# Reading an antibody interface with Treponema single-stranded DNA-binding protein

The starting design is an antibody Fv whose heavy chain (HC) and light chain (LC) sit across strands and loops of single-stranded DNA-binding protein from Treponema.

Starting design: VH: QVQLQESGPGLVKPSETLSLTCTVSGFISSDDELHWVRQAPGKGLEWLGVIFNNDGEIYNTPFTSRLTISVDTSKNQFSLKLSSVTAADTAVYYCARSRGTFYHHWGQGTLVTVSS VL: EIVLTQSPDFQSVTPKEKVTITCRASQSITDSQHWYQQKPDQSPKLLIKHATELVSGIPSRFSGSGSGTDFTLTINSLEAEDAATYYCQQEQPYMWTFGQGTKLEIK

Target: MNSITLHGKLVSDAQIFLVKTSAGEIPLVTFNAQDDGLPYQKSEPLIIEVHFLKAAASHIFDYLKKDKEIVVSGFLRQKKYETLENPNQERSKYYISAEYVTLCPKYTKMEEAK

Here is the predicted structure of the unmutated complex.
């Protein structure tokens, strides 16, 4: 069991699919999220796939455009794959299985009088 | 070492259902993504859909009302049914196995002609 | 929906020449891009995975480059056996898209 929370932005527009299951049809929203890390760290940005397989995914899909700021909470999952030459060669791809995707509000310093 | 083989009728009449089976020479594991791809004569590759584990299928949008993919892990087989076919469905049909990102294993392909 | 556009659609080439095929995605697909070779009456064969990784057993004259939206397949010294159609593919979770293909013929 694990838990992950990521604050970041979309690398490109999200995609939506309809997954047909024995229990019915469920929307799946997918996107790549970028986390630039802490301000004083000199590492490459983290880019990770997010899979949001919930009925609620369709409700936020239209807002999930490139550069949209979001917070994702869910579980880290790993997908392994093999090459044609060596089925035991381990290469891993990590993704977040999201429980929640929260849209961060836009803030425009000069145009928003509070 | 892993081989996939498509089987089924090479000729299907218009309005009928095209039915194909892919047999996997190894076994179908829980990590496998089982795909169908087709190629009309002289045309490019067209992805049709994918199935995982016996639960969960995703179909390419033009096919969502006509296409069913199923898997039988006890027989190491997965199948395609495409209903209400027309001449536009004439193609070589490939089955493919993937574990996450690309097609590692392809069948040889089988030509299905839709003609009266 | 992500669209992959290859260029050129067709090229007639002389053996030993360098050949370059391009693929452009309608939005960033990071390095989730792959290249396939298909010879007549054969199934597609994977050449390059993740934009730049040469598959074991593929001749070193093949190479891939790019990330984001612009990708290139290069054949450094074309051999007669390289006459085929080449497809770029992007992998998205659960939906795969192919480019329209680039046919190479030997002069």
């Amino acid at each position: 069991m694990n838990s992950i929370t990521l604050h970041g932005k979309l690398v490109s527009d999200a995609q939506i699919f309809l997954v047909k299951t024995s229990a019915g049809e469920i929307p799946l929203v997918t996107f790549n999220a970028q986390d630039d890390g802490l301000p004083y760290q000199k590492s490459e940005p983290l880019i990770i796939e997010v899979h949001f397989l919930k009925a609620a995914a369709s409700h936020i899909f239209d807002y999930l455009k490139k550069d949209k700021e979001i917070v994702v909470s869910g579980f880290l999952r790993q997908k392994k794959y093999e090459t044609l030459e060596n089925p035991n060669q381990e290469r891993s791809k990590y993704y977040i299985s999201a429980e929640y995707v929260t849209l961060c509000p836009k803030y425009t310093k000069m145009e928003e009088a509070k | 070492q892993v081989q996939l083989q498509e089987s089924g009728p090479g000729l299907v009449k218009p309005s009928e259902t095209l039915s194909l089976t892919c047999t996997v020479s190894g076994f179908i594991s829980s990590d496998d993504e089982l795909h169908w791809v087709r190629q009309a004569p002289g045309k490019g590759l067209e992805w049709l859909g994918v199935i995982f584990n016996n639960d969960g299928e995703i179909y390419n949008t033009p096919f969502t009302s006509r296409l069913t993919i199923s898997v039988d892990t006890s027989k190491n087989q997965f199948s395609l049914k495409l209903s209400s076919v027309t001449a536009a469905d004439t193609a070589v049909y490939y089955c493919a196995r993937s574990r996450g990102t690309f097609y590692h294993h392809w069948g040889q392909g089988t030509l299905v002609t839709v003609s009266s | 929906e992500i669209v992959l556009t290859q260029s050129p659609d067709f090229q007639s080439v002389t053996p030993k020449e360098k050949v370059t095929i391009t693929c452009r995605a309608s939005q960033s697909i990071t390095d989730s891009q792959h290249w396939y070779q298909q010879k007549p009456d054969q199934s597609p064969k994977l050449l390059i995975k993740h934009a730049t990784e040469l598959v074991s057993g593929i001749p070193s004259r093949f190479s891939g480059s790019g990330s984001g939206t612009d990708f290139t397949l290069t054949i450094n010294s074309l051999e007669a056996e390289d006459a085929a159609t080449y497809y770029c593919q992007q992998e998205q979770p659960y939906m795969w898209t192919f480019g329209q293909g680039t046919k190479l013929e030997i002069k």

Numbering is sequential along each chain; binder residues carry HC or LC, and unprefixed residues are the target's. HC I58 and LC M95 lie against F17, while LC P93 and LC Y94 cover the strands around H51. Four salt bridges join HC E33 to K79, HC R99 to E82, LC E53 to R91 and LC E91 to K93.

Every structure and effect here comes from prediction, with nothing measured in a laboratory. Each variant is built on and compared with the template, the best design so far.

## HC E33S and LC S56R

Problem: What follows from removing an acid in CDR-H1 and adding a base in CDR-L2?

Solution: Predicted affinity is essentially unchanged, and the template stays. HC S33 loses the K79 salt bridge, and LC R56 gives up packing and a backbone hydrogen bond with E85. Neither contact appears essential here.

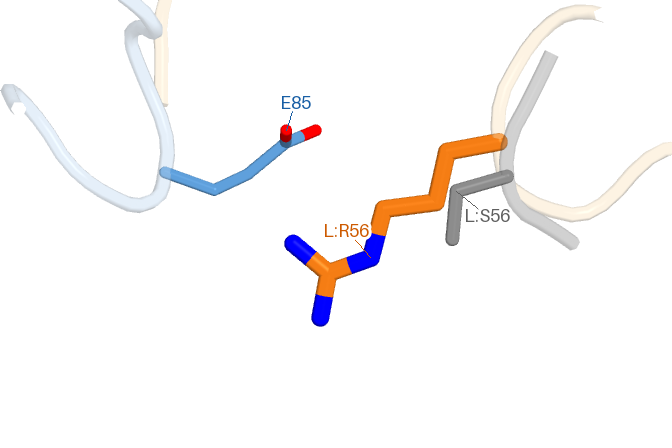
LC S56R near target E85, with the old side chain gray, the new one orange and target residues blue. In every panel, a dashed line is a polar contact in that particular model; some don't hold up in repeat predictions, and the text doesn't count them.

## HC E57D and LC S56Y

Problem: How does a shorter acid fare alongside a new aromatic ring?

Solution: The pair is computed to be strongly unfavorable. In the template, HC E57 and LC S56 hydrogen-bond through their backbones to K20 and E85, respectively. The variant cannot be placed reliably, so its contacts offer no explanation.

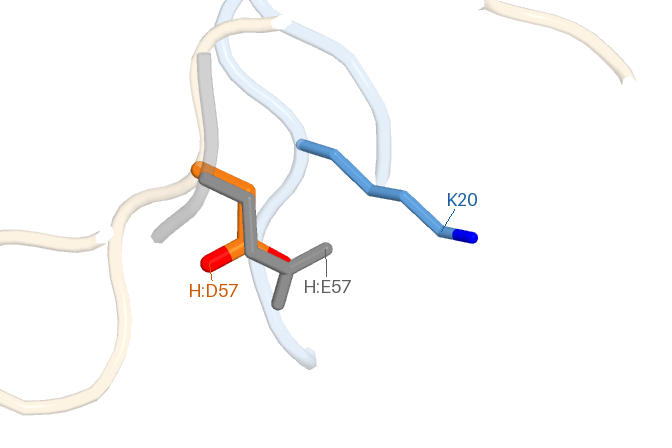
HC E57D beside target K20.

## LC E53D/V55T/S56F

Problem: What happens when three CDR-L2 side chains change together?

Solution: The computed effect is neutral. LC D53 still pairs with R91, LC T55 remains marginal near L84, and LC F56 rests against E85 without the earlier hydrogen bond. Much of the original arrangement thus survives.

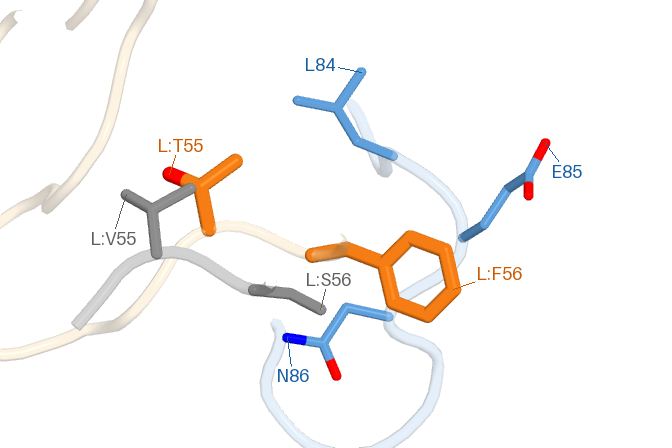
LC V55T/S56F with target L84, E85 and N86.

## HC R99A and LC S32Y

Problem: Does trimming CDR-H3 while enlarging a CDR-L1 side chain matter?

Solution: These substitutions are expected to reduce affinity. LC Y32 gains packing and a hydrogen bond with E49, where serine only grazed K93. However, HC A99 loses the E82 salt bridge, and LC S56 its bond to E85. The losses may outweigh the gain, but neither substitution is isolated.

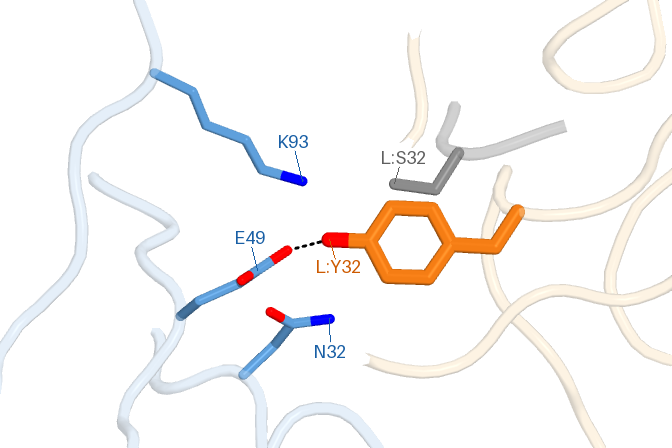
LC S32Y among target N32, E49 and K93.

## HC R99K and LC K49I/E53R

Problem: What comes of rearranging the charges facing the target's E82–E85 loop?

Solution: Expected affinity holds about level. The salt bridges to E82 and R91 disappear, as does the LC S56 bond to E85. HC K99 and LC I49 find no steady partner, and LC R53 only brushes E85. The contacts do not explain this tolerance.

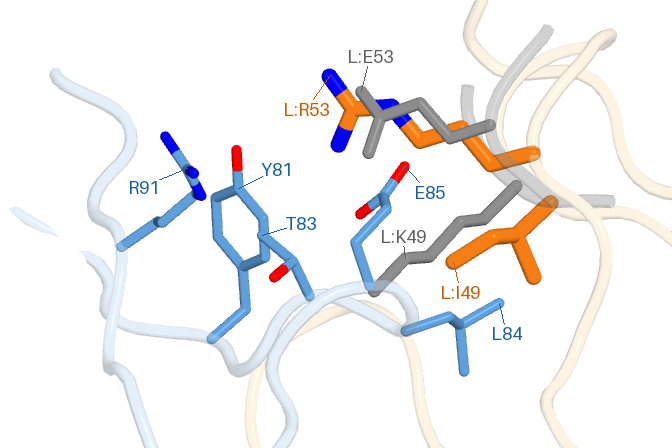
LC K49I/E53R near target Y81, T83, E85 and R91.

## HC E33Q/R99F

Problem: How does the interface respond when two HC charges become neutral?

Solution: The variant is computed to be unfavorable. HC Q33 barely reaches K79 and HC F99 has no lasting contact, so both salt bridges go. New packing of HC F52 on V19 apparently does not compensate.

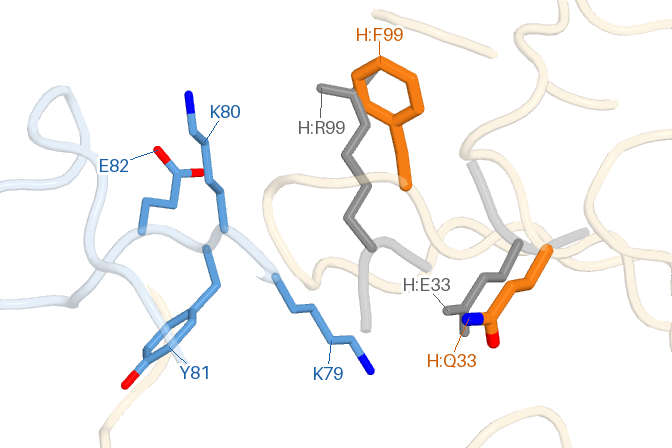
HC E33Q/R99F facing target K79, K80, Y81 and E82.

## HC E57R and LC V55I/Y94P

Problem: What do a charge reversal, an isoleucine and a proline do together?

Solution: Little change in affinity is predicted. HC R57 keeps the backbone-to-backbone bond with K20, which needs no particular side-chain charge. LC I55 loses faint contacts and LC P94 leaves L28 and H51, perhaps offset by HC F52 meeting V19 and HC D55 meeting S22.

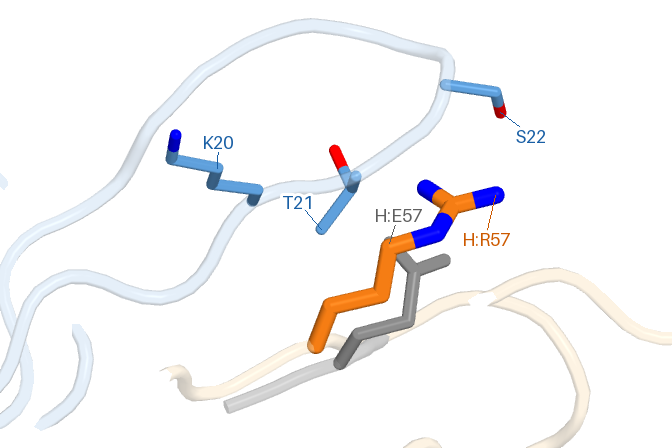
HC E57R alongside target K20, T21 and S22.

## LC S28R/E53Y

Problem: Where do an arginine in CDR-L1 and a tyrosine in CDR-L2 lead?

Solution: Together they are expected to reduce affinity. LC R28, like serine, only skims V11 and S12. LC Y53 replaces the R91 salt bridge with a hydrogen bond, and LC S56 loses its E85 bond. Both losses are tolerated elsewhere, leaving the cause unclear.

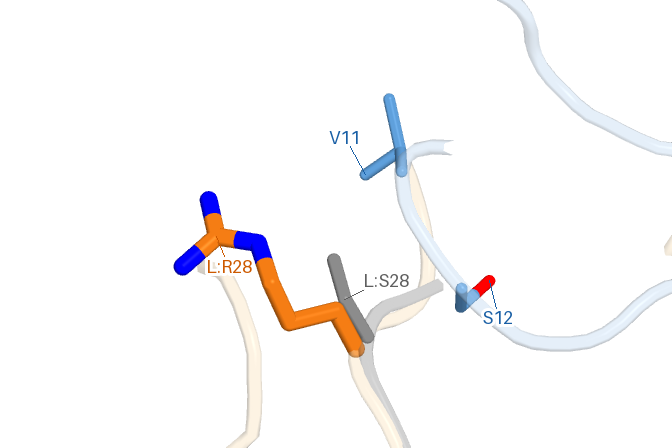
LC S28R next to target V11 and S12.

## HC R99A/H104D

Problem: What if CDR-H3 becomes more negative?

Solution: The result is computed to be neutral, so the starting design remains the template. HC A99 trades the E82 salt bridge for packing on T83. HC D104 bonds to the backbone of L84, whereas histidine bonded to that of E82. Added packing on K79, L84 and K93 may balance the losses, which include the R91 bridge.

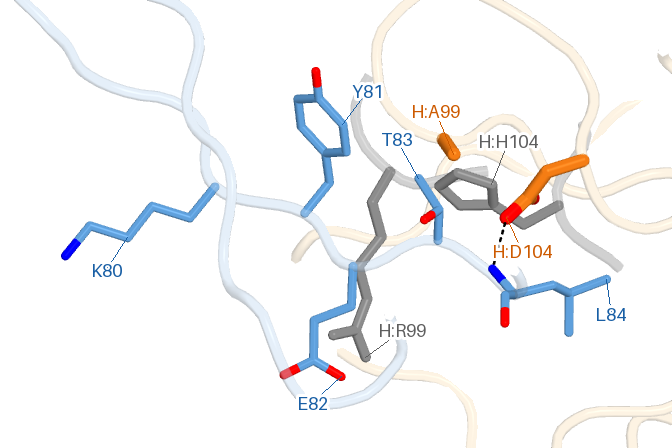
HC R99A/H104D along target K80 through L84.

## LC E91Y/M95T

Problem: How does CDR-L3 fare with tyrosine for an acid and threonine for methionine?

Solution: This pair is expected to enhance affinity and becomes the template. LC T95 keeps the packing on F17, while LC Y91 loses the K93 salt bridge without gaining a steady partner. These contacts do not account for the improvement.

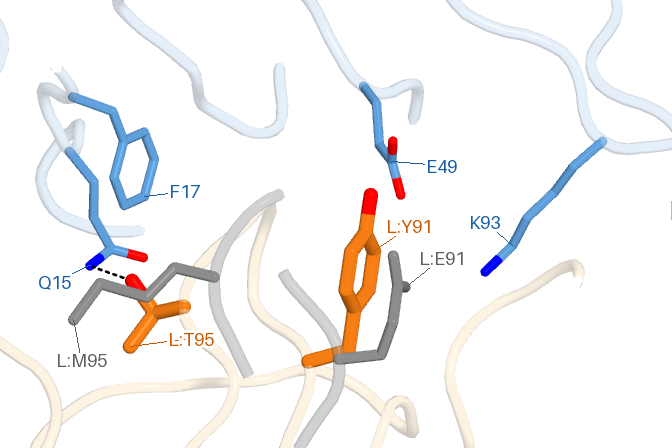
LC E91Y/M95T with target Q15, F17, E49 and K93.

## HC H104D and LC Q92T/Y94L

Problem: What do two smaller CDR-L3 side chains and a CDR-H3 acid bring?

Solution: The combination is computed to be favorable and is carried forward. LC L94 lies against F17, T30 and H51, where tyrosine touched L28. LC T92 is marginal, like the glutamine before it, and neither residue at HC 104 makes steady contact. The pose shifts, bringing HC E33 to Y81 and breaking the HC E57 bond to K20. Leucine may fit these strands better, though its share is not isolated.

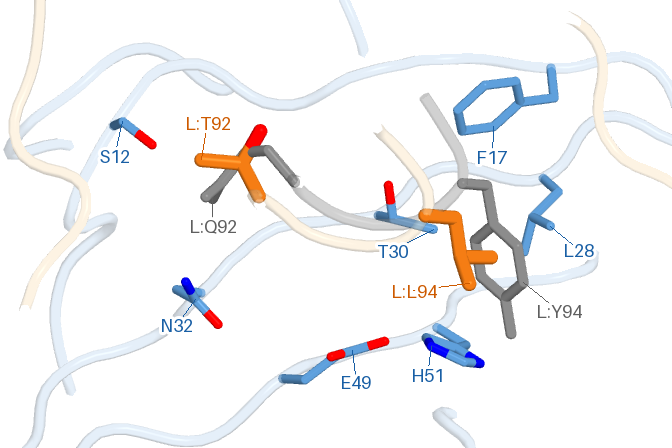
LC Q92T/Y94L near target S12, F17, L28, T30 and H51.

## HC D31I and LC Y91H

Problem: What is the effect of a hydrophobic CDR-H1 residue plus a smaller CDR-L3 ring?

Solution: They are expected to reduce affinity sharply. In the current template, LC Y91 hydrogen-bonds to E49 and K93, and the HC D31 backbone bonds to K79. Disturbing these could be costly, but the variant yields no trustworthy pose to inspect.

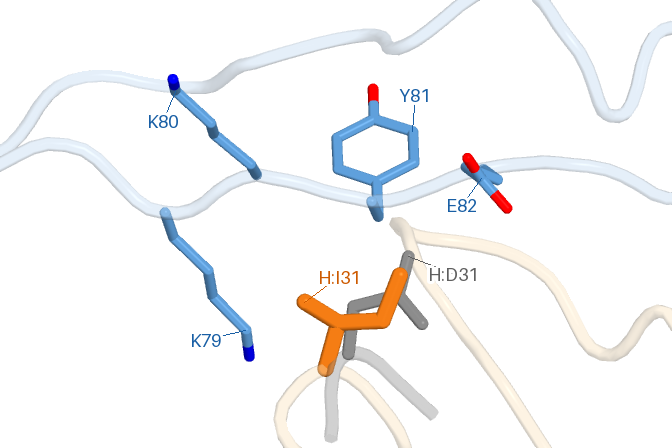
HC D31I beside target K79 through E82.

## HC R99A and LC T30L

Problem: How does alanine at HC 99 behave when paired with a CDR-L1 leucine?

Solution: Computed to be favorable, this variant becomes the template. LC L30 reaches V11 and N32 as well as I47, plausibly filling a largely nonpolar patch. HC R99 already lacks its salt bridge here; alanine keeps the Y81 contact and adds T83. HC R97 and HC D104 gain bonds to the backbone of E82 and L84, respectively, suggesting a closer fit. Either substitution could drive the gain.

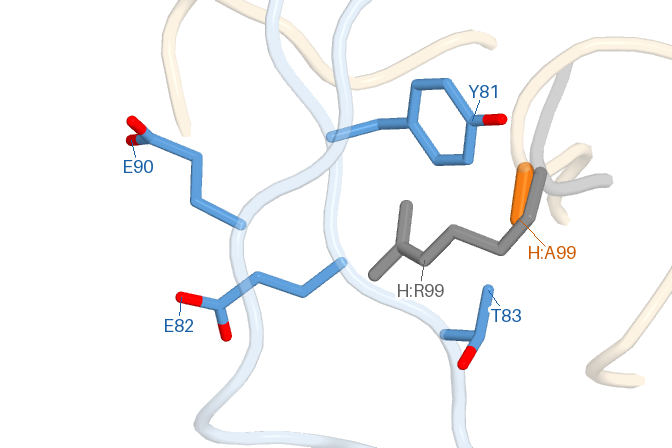
HC R99A with target Y81, E82, T83 and E90.

## HC G100F and LC S28H

Problem: What happens when rings replace two small residues?

Solution: The change is computed to be highly unfavorable. Faint contacts become real packing, HC F100 against K79, Y81 and K93 and LC H28 against V11. Yet LC T92, LC P93 and LC T95 all lose hydrogen bonds to Q15. The added bulk may unseat CDR-L3.

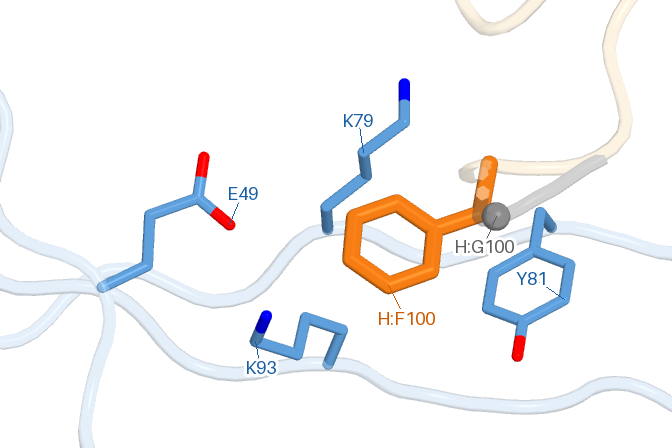
HC G100F among target E49, K79, Y81 and K93.

## HC F52M and LC L30Y/Y91T

Problem: What results from removing two aromatic rings and adding one elsewhere?

Solution: The variant is expected to reduce affinity greatly. LC T91 loses the bonds to E49 and K93, LC Y30 keeps V11 and I47 but not N32, and HC M52 moves from the edge of K79 onto V19. The pose shifts, undoing the HC D31 and HC R97 hydrogen bonds. Losing LC Y91 is a plausible but unproven cause.

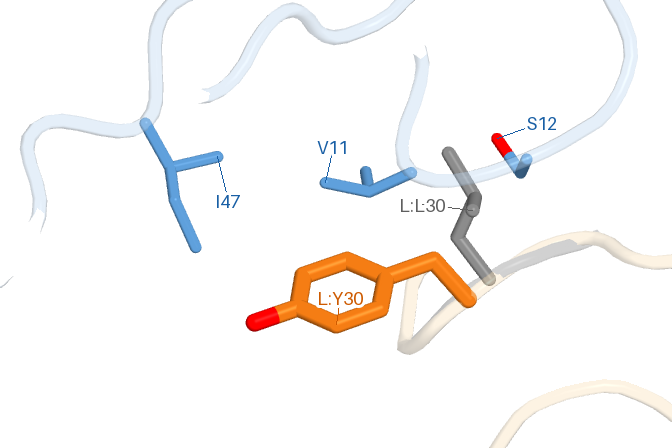
LC L30Y near target V11, S12 and I47, with the old binder laid onto the new pose.

## What this target wants from a binder

The best design carries HC R99A/H104D and LC T30L/E91Y/Q92T/Y94L/M95T. Together these are expected to enhance affinity greatly over the start, and the interface is predicted with confidence.

Final design: VH: QVQLQESGPGLVKPSETLSLTCTVSGFISSDDELHWVRQAPGKGLEWLGVIFNNDGEIYNTPFTSRLTISVDTSKNQFSLKLSSVTAADTAVYYCARSAGTFYDHWGQGTLVTVSS VL: EIVLTQSPDFQSVTPKEKVTITCRASQSILDSQHWYQQKPDQSPKLLIKHATELVSGIPSRFSGSGSGTDFTLTINSLEAEDAATYYCQQYTPLTWTFGQGTKLEIK

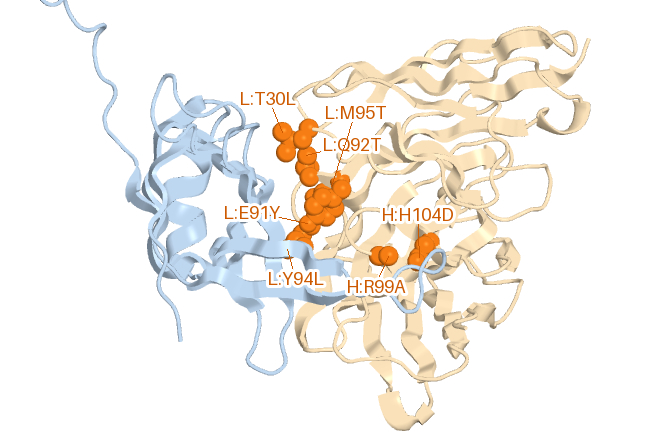
The final complex, with the target pale blue, the binder pale orange and side chains that differ from the start as orange spheres.

The predictions favor a CDR-L3 seated on the strands: tyrosine at LC 91 bonding to E49 and K93, small polar threonines at LC 92 and LC 95 bonding to Q15, and nonpolar LC P93 and LC L94 around T30. They also favor leucine at LC 30 against V11 and I47. Across the interface, they favor a small residue at HC 99 against Y81 and T83, with HC R97 and HC D104 bonding to the target loop's backbone. Because substitutions come in groups, these individual preferences are inferences.

Several starting salt bridges appear dispensable, although neutralizing HC 33 and HC 99 together is computed to be unfavorable. The predictions argue against combinations that replace LC Y91, that pair HC E57D with LC S56Y, or that add bulk at HC 100 and LC 28 at the expense of the Q15 hydrogen bonds.